# Shaping a minibinder for a Novosphingobium monooxygenase

The binder covers a largely helical surface of the antibiotic biosynthesis monooxygenase from Novosphingobium, along with an adjoining loop and the edge of a strand. Hydrophobic and charged side chains lie side by side across this patch, and the 80-residue minibinder meets it with two helices.

Target sequence: MILVIGTFRIPPENLALALPLAERVVHATRAEDGCIAYSYAQDLLDPGLIHVSEKWRDRAALDAHFKTAHMQAWITERASLALHDRAIRVFESDEGVAV

Starting binder: QKSLANMSEYQRMFVEYIQSEKAREIEEKAEEFQEELEEAQEDGDGNAEDFEALIDAFDAEIEAIQEFYSRIIRLYLALA

Predicted complex (target, then binder):
Amino acid sequence: MILVIGTFRIPPENLALALPLAERVVHATRAEDGCIAYSYAQDLLDPGLIHVSEKWRDRAALDAHFKTAHMQAWITERASLALHDRAIRVFESDEGVAV
Amino acid sequence: QKSLANMSEYQRMFVEYIQSEKAREIEEKAEEFQEELEEAQEDGDGNAEDFEALIDAFDAEIEAIQEFYSRIIRLYLALA
């Protein structure tokens, strides 16, 4: 199983423009084969900070995700939103243990 | 971000022109990036790390473009 965890920033003044674009990519990504979970979340104390949490069945599913039209569109759309300070890491993991 | 309402009509026209040039440059980089992705897919054993490297380079170029044009506007308004 693959975990993708990190953050990126969008200037707070651009968040209203970002929301429909992010909603579109999140909805499309959640429908991909091998997508177990996919979320963007605004930080409660830092309005321009966006948390990313993803789970993928395997590396092949994640590789296919980057080739999708909706992901490629999002990458170019977020350039106009001044997305910056992208800090995202990929981890190989088991399912973990419920606590 | 500065309000256009606080600027003269001449200053607004210049700022809008600079923002238009920024948008054009970003669009050109986005087209180049899409070509790079297509080539990586066709050549490839494409994996998440290879595409991540292309995305990181693209994001860095966009950040540089955003900063360059912001400096032009800031300097112009400081001198006007």
């Amino acid at each position: 199983m693959i975990l993708v965890i990190g953050t990126f920033r969008i200037p707070p003044e651009n968040l209203a423009l970002a929301l429909p674009l992010a909603e579109r990519v999140v909805h499309a990504t959640r429908a991909e084969d091998g997508c177990i979970a996919y979320s963007y979340a605004q930080d409660l104390l830092d309005p321009g900070l966006i948390h990313v949490s993803e789970k993928w069945r395997d590396r092949a599913a994640l590789d296919a995700h980057f080739k999708t039209a909706h992901m490629q569109a999002w990458i170019t759309e977020r350039a106009s939103l001044a997305l910056h300070d992208r800090a995202i890491r990929v981890f190989e993991s088991d399912e973990g243990v419920a606590v | 971000q500065k309000s256009l309402a606080n600027m003269s009509e001449y200053q607004r026209m210049f700022v809008e022109y600079i923002q238009s040039e920024k948008a054009r440059e970003i669009e050109e980089k986005a087209e180049e990036f899409q070509e790079e992705l297509e080539e990586a897919q066709e050549d490839g054993d494409g994996n998440a790390e290879d595409f991540e490297a292309l995305i990181d380079a693209f994001d860095a170029e966009i950040e540089a473009i955003q900063e360059f044009y912001s400096r032009i506007i800031r300097l112009y308004l400081a001198l006007a």

Every structure and outcome here reflects a computed view of the complex, and none comes from an experiment.

At the start, binder helix 1 lies against target K67, Q72, I75 and T76, while helix 2 runs from target L62 and F66 toward A79 and the loop beyond it. Each trial alters the current lead, meaning the best design so far, and is judged against it. All replacements are in the binder.

## Trial 1: F51R

F51R is predicted to be tolerated, and the starting design remains the current lead. In helix 2, the phenylalanine rests against target F66 and K67. Arginine keeps the F66 contact and forms a salt bridge with target D63, but binder A48 loses target L62 and D63, and binder I55 loses target I75. The new charge pair may simply offset these losses.

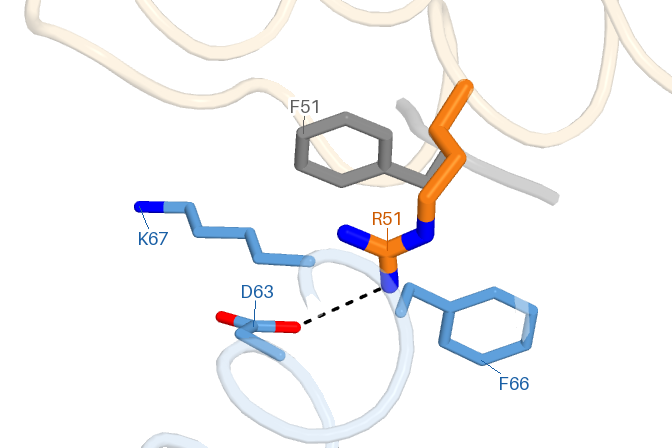
F51R beside target D63, F66 and K67, with the old side chain in gray, the new one in orange and target residues in blue. Each close-up shows one of several predicted models, with close polar atoms joined by dashes; a bond that most other predictions lack is treated as absent in the text.

## Trial 2: Q41T

With Q41T, the modelled interface improves greatly, and this variant becomes the current lead. The glutamine in helix 1 touches target K67; threonine preserves that contact and adds a hydrogen bond to target Q72. Its short, branched side chain plausibly presents a polar group with little flexibility to lose. Binder E49 also gains a salt bridge with target R59, despite approaching the like charge of target D63, so the benefit may extend beyond position 41.

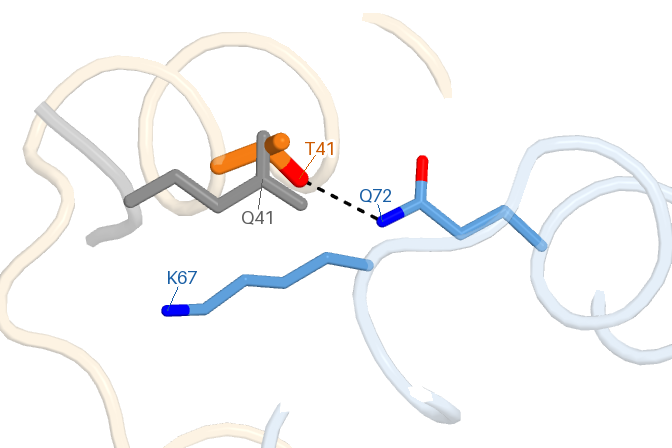
Q41T with target K67 and Q72.

## Trial 3: F51W and I55L

The pair F51W and I55L comes out behind in the prediction and is dropped. Tryptophan keeps target F66, exchanging K67 for L62 and a hydrogen bond to D63. One helical turn along, leucine also keeps target F66 but moves from I75 to R86. Although contacts form elsewhere, binder L37 and T41 both lose target Q72, suggesting that the reshaped helix 2 unsettles helix 1.

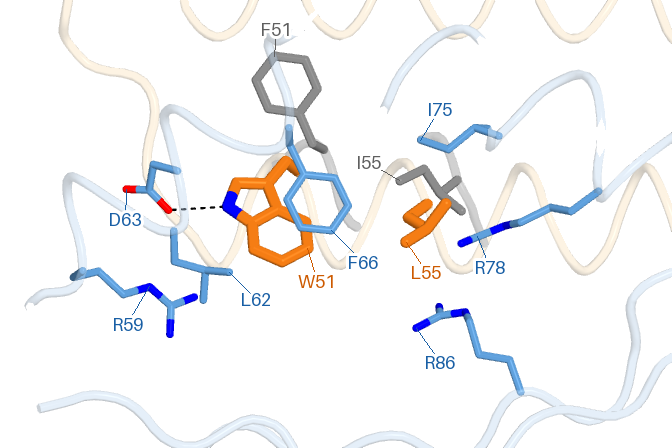
F51W and I55L among target L62, D63, F66, I75 and R86.

## Trial 4: E49Q and F58T

Predicted affinity is much lower with E49Q and F58T, so neither is kept. Neutral glutamine gives up the salt bridge to target R59, while threonine, in the middle of helix 2, no longer reaches target I75 and A79 as the phenyl ring does. Either the missing charge or the missing hydrophobic bulk could be responsible.

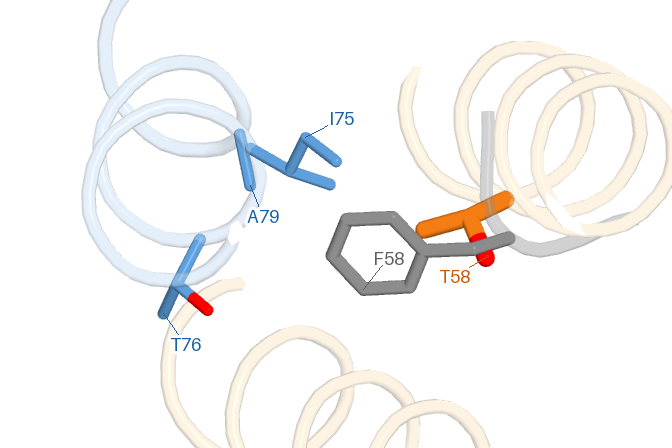
F58T opposite target I75, T76 and A79.

## Trial 5: A48V

A48V is disfavored by the calculation, and alanine stays. At the start of helix 2, both residues touch target L62 and F66 and hydrogen-bond through the backbone to target D63. The differences lie farther off: helix 1 gains contact with target T76, while binder D59 loses its salt bridge to target R78 and binder E63 leaves target H84. The extra bulk may shift how this version of the binder sits.

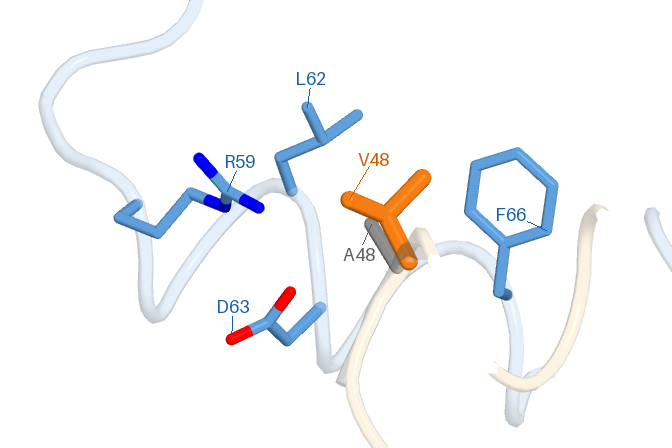
A48V near target R59, L62, D63 and F66.

## Trial 6: A30L

The modelled interface deteriorates sharply with A30L, which is discarded. Alanine in helix 1 only grazes target T76, whereas leucine makes full contact with it. Meanwhile binder I26 loses target A79. The larger side chain may prop the helix away from the surface, though these modest changes hardly explain so large a drop.

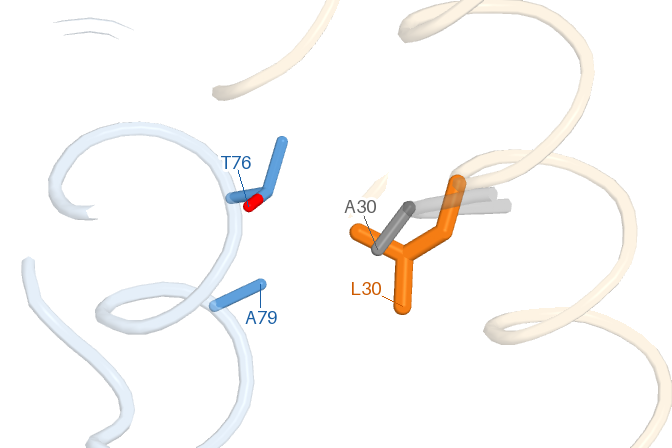
A30L facing target T76 and A79.

## Trial 7: Q34F and D56F

Together, Q34F and D56F are predicted to be severely damaging, and the current lead stands. Before the change, Q34 in helix 1 brushes target T76 and D56 in helix 2 forms a salt bridge with target R86. The variant cannot be placed reliably on the target, so its contacts are unknown. Loss of the charge pair and crowding by the rings are both possible causes.

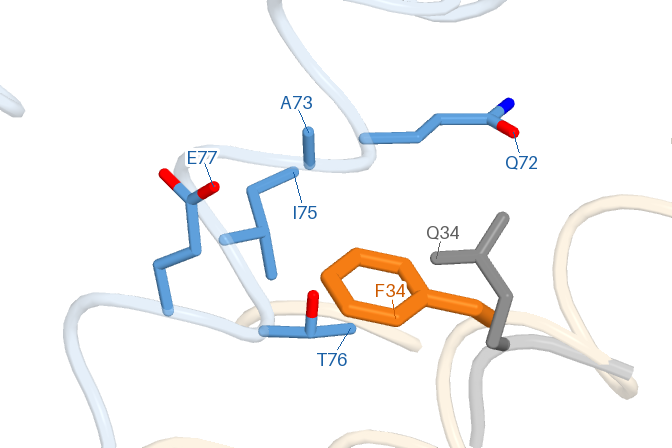
Q34F, superimposed on the earlier design's pose, with target Q72, A73, I75, T76 and E77.

## Trial 8: Q66H and L75T

Q66H with L75T comes out ahead in the prediction, and both join Q41T in the current lead. Histidine retains the glutamine's hydrogen bond to the backbone of target A79 and its contact with A82, and also reaches S80. A flat, polar ring may suit this spot where the target helix gives way to a loop. Binder position 75, late in helix 2, has no lasting target contact with either residue, but its contribution cannot be separated out.

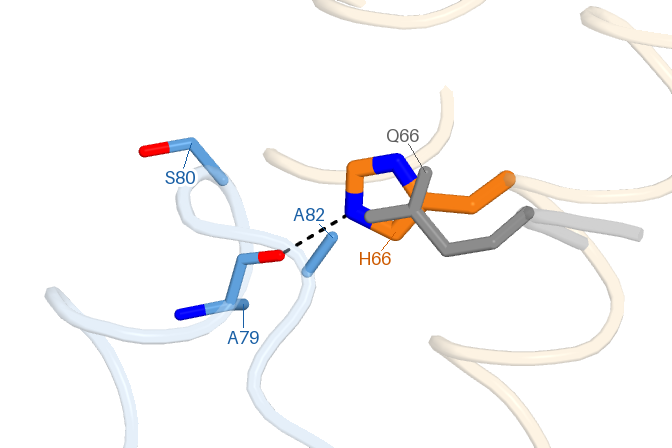
Q66H alongside target A79, S80 and A82.

## Trial 9: F51Y and E52L

The calculation disfavors F51Y combined with E52L, and both are set aside. Tyrosine meets target F66 and K67 just as phenylalanine does. Next door, leucine keeps the glutamate's contact with target F66 but cannot form its salt bridge to R86. Binder T41 also loses its hydrogen bond to target Q72. Added helix 1 contact with target T76 apparently does not compensate.

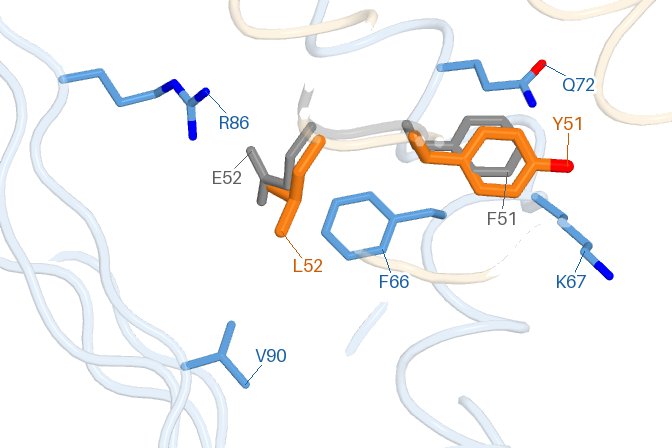
F51Y and E52L with target F66, K67, Q72, R86 and V90.

## Trial 10: T41S and A48S

T41S and A48S lower the predicted affinity and are not adopted. Binder S41 still hydrogen-bonds to target Q72 but, lacking threonine's methyl group, no longer touches K67. Binder S48 keeps alanine's contacts and adds hydrogen bonds to target R59 and D63, while binder E49 loses its salt bridge to that arginine. The new hydrogen bonds may be worth less than the interactions given up.

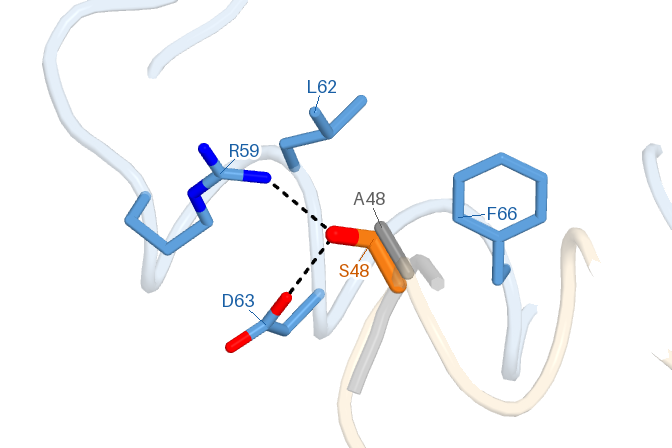
A48S next to target R59, L62, D63 and F66.

## Trial 11: D59E and I62L

With D59E and I62L, the modelled interface deteriorates, so the current lead is unchanged. Both helix 2 positions keep their partners: the acid pairs with target R78, and the aliphatic residue touches target A79. The contacts do not explain the result, although a longer acid or different branching could fit less comfortably.

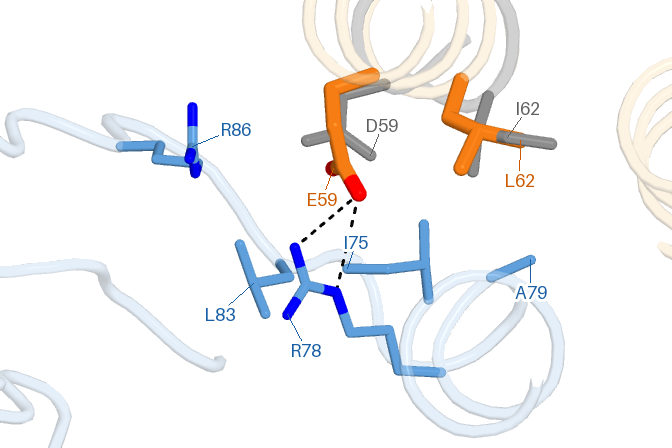
D59E and I62L near target I75, R78, A79, L83 and R86.

## Trial 12: R24A and E49V

R24A plus E49V falls far behind in the prediction and is rejected. Position 24 in helix 1 has no persistent target contact before or after. Valine at 49 removes the salt bridge to target R59, and neighboring binder A48 loses its hold on target L62, D63 and F66. This suggests that the start of helix 2 comes loose, though an indirect effect of R24A remains possible.

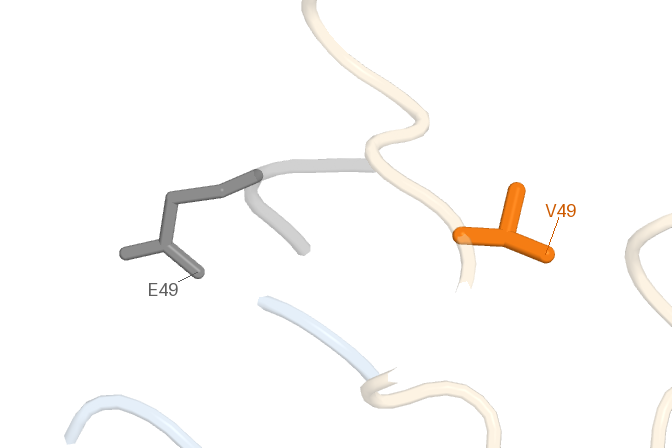
E49V, with the old binder superimposed on the new pose and no target residue near enough to draw.

## Trial 13: E49Q and F58V

E49Q and F58V are strongly disfavored by the calculation, and neither goes forward. As in trial 4, position 49 loses target R59, and position 58 loses target I75 and A79. Valine is nonpolar yet fails to reach them just as threonine does, so that contact seems to require size. Because E49Q accompanies both replacements, the cost cannot be assigned to the ring alone.

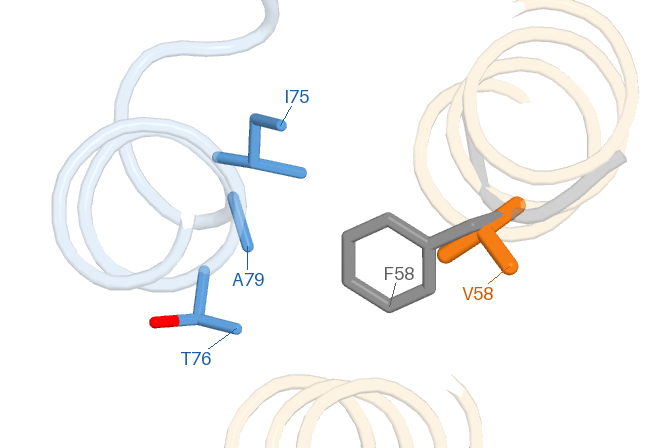
F58V across from target I75, T76 and A79.

## Trial 14: F51W and I55V

Predicted affinity drops steeply with F51W and I55V, leaving the current lead in place. Tryptophan keeps target F66 and K67 and extends to Q72, while the shorter valine holds target I75 but loses F66. The hydrogen bond from binder T41 to target Q72 disappears, as does the salt bridge from binder E49 to target R59. A larger ring paired with a smaller neighbor appears to disturb the surrounding polar interactions.

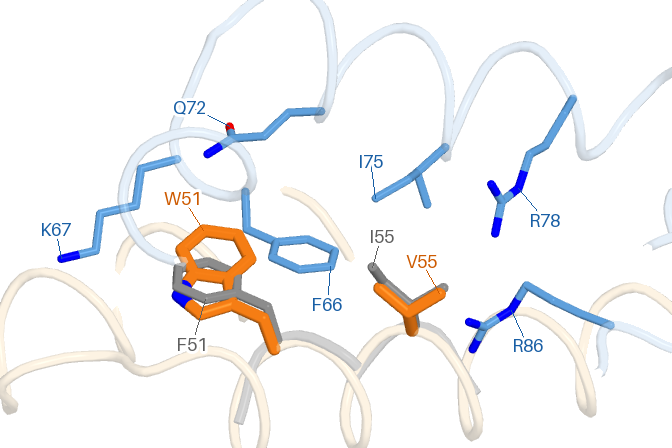
F51W and I55V amid target F66, K67, Q72, I75, R78 and R86.

## Trial 15: F51V and I62W

The combination of F51V and I62W is predicted to be highly damaging and is dropped. In the current lead, binder F51 covers target F66 and K67, and binder I62 sits against target A79. No dependable arrangement of the complex emerges for the variant. Valine might leave a gap at one site while tryptophan crowds the other, but there are no contacts to confirm this.

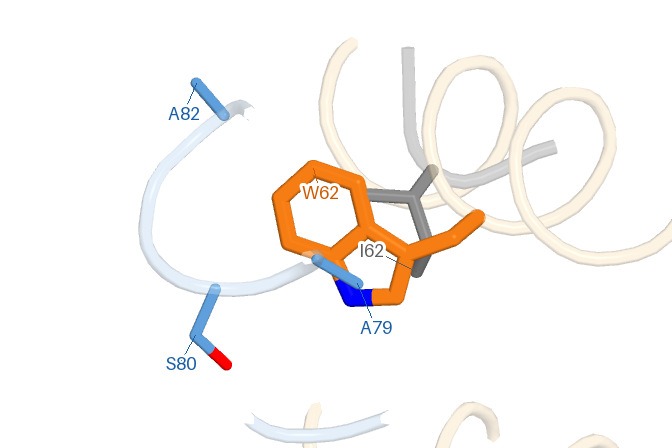
I62W with target A79, S80 and A82.

## Trial 16: G46A

G46A leaves predicted affinity about the same and is not carried forward. In the loop between the binder's helices, glycine and alanine alike only skim target K67. There seems to be room for a methyl group, though new contacts elsewhere, with target T76 and H84, bring no clear benefit.

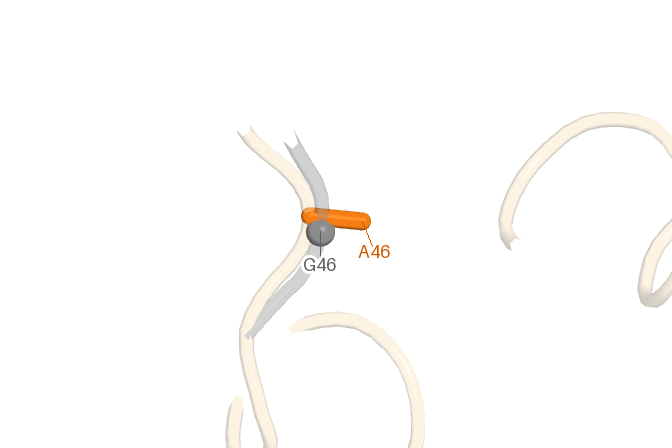
G46A, with no target residue close enough to be shown.

## Trial 17: F33I and E52M

F33I and E52M are predicted to be advantageous, and both enter the current lead. In helix 1, isoleucine makes only glancing contact with target I75 and T76, where phenylalanine leans on I75; binder L37 now reaches that residue. Methionine gives up the salt bridge to target R86 but keeps F66 and extends to V90 on the strand. Its long, flexible side chain may span a hydrophobic gap that leucine does not in trial 9. Neither replacement is tested alone, so the credit belongs to the pair.

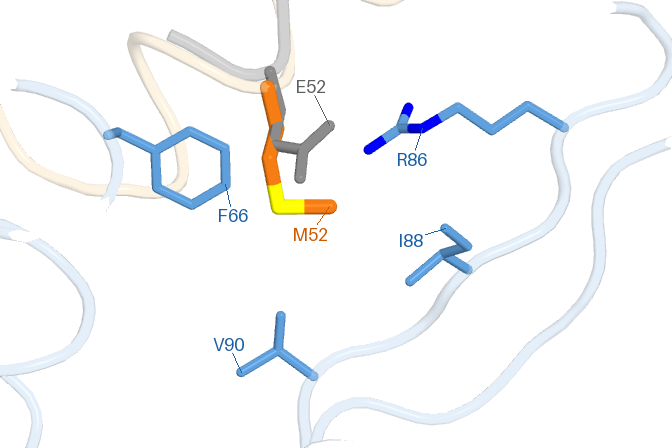
E52M beside target F66, R86, I88 and V90.

## Trial 18: N47G and A48V

N47G with A48V comes out roughly level in the prediction, and the current lead is retained. Loop position 47 stays at the fringe of target D63. Valine keeps alanine's contacts and adds target R59, while binder M52 loses target V90. Since A48V alone is disfavored in trial 5, its effect seems to depend on context: the adjacent glycine, or the replacements adopted since, may help accommodate it.

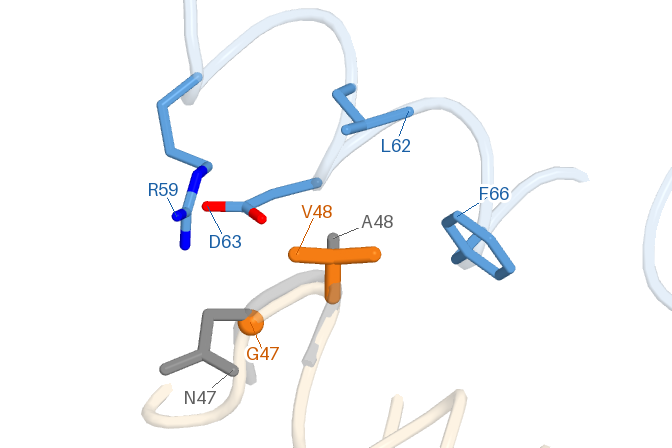
N47G and A48V near target R59, L62, D63 and F66.

## Trial 19: E16D and E61D

The modelled interface is essentially unchanged by E16D and E61D, which are not kept. Position 16 in helix 1 and position 61 in helix 2 make no sustained contact with the target in either form. Shortening these acids while preserving their charge probably matters little for that reason.

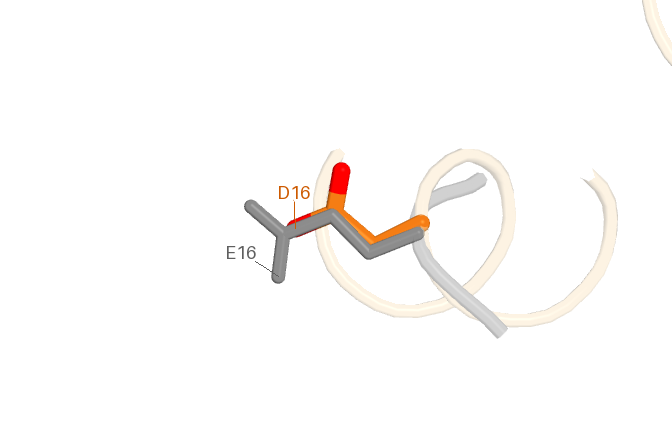
E16D, with no target residue within drawing range.

## The resulting design

The best design overall comes from trial 17 and carries F33I, Q41T, E52M, Q66H and L75T. It comes out far ahead of the starting binder in the prediction, and its interface is modelled with confidence.

Final binder: QKSLANMSEYQRMFVEYIQSEKAREIEEKAEEIQEELEEATEDGDGNAEDFMALIDAFDAEIEAIHEFYSRIIRTYLALA

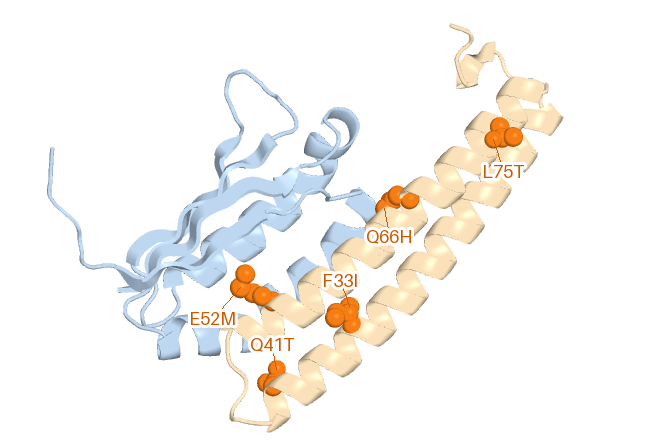
The whole final complex, with the target in pale blue, the binder in pale orange and side chains that differ from the start as orange spheres.

## What this target wants from a binder

The predictions favor a closely fitted hydrophobic stripe along helix 2. Binder A48, F51, M52 and I55 gather around target F66, while binder I55, F58 and I62 cover target I75 and A79. The favored pattern is a small residue at 48, phenyl rings at 51 and 58, and isoleucines at 55 and 62. A flexible methionine at 52, reaching target V90, is favored together with isoleucine at 33.

Polar interactions border this stripe. Binder E49, D56 and D59 pair with target R59, R86 and R78, respectively, which argues for keeping those acids, although each is only changed alongside another position. Binder T41, touching target K67 and hydrogen-bonding to Q72, is the only replacement to bring a predicted gain on its own. Histidine at 66, adopted with L75T, offers a hydrogen bond to the backbone of target A79.

The calculation disfavors leucine in place of the small binder A30, as well as variants that shrink binder F58, remove the charge at 49 or 56, or introduce aromatic rings at 34, 56 or 62. No variant with a replacement at 51 comes out ahead. Extra contacts alone are a poor guide here, since several variants gain them and still fall behind, so each replacement is best judged by what happens along the whole modelled interface.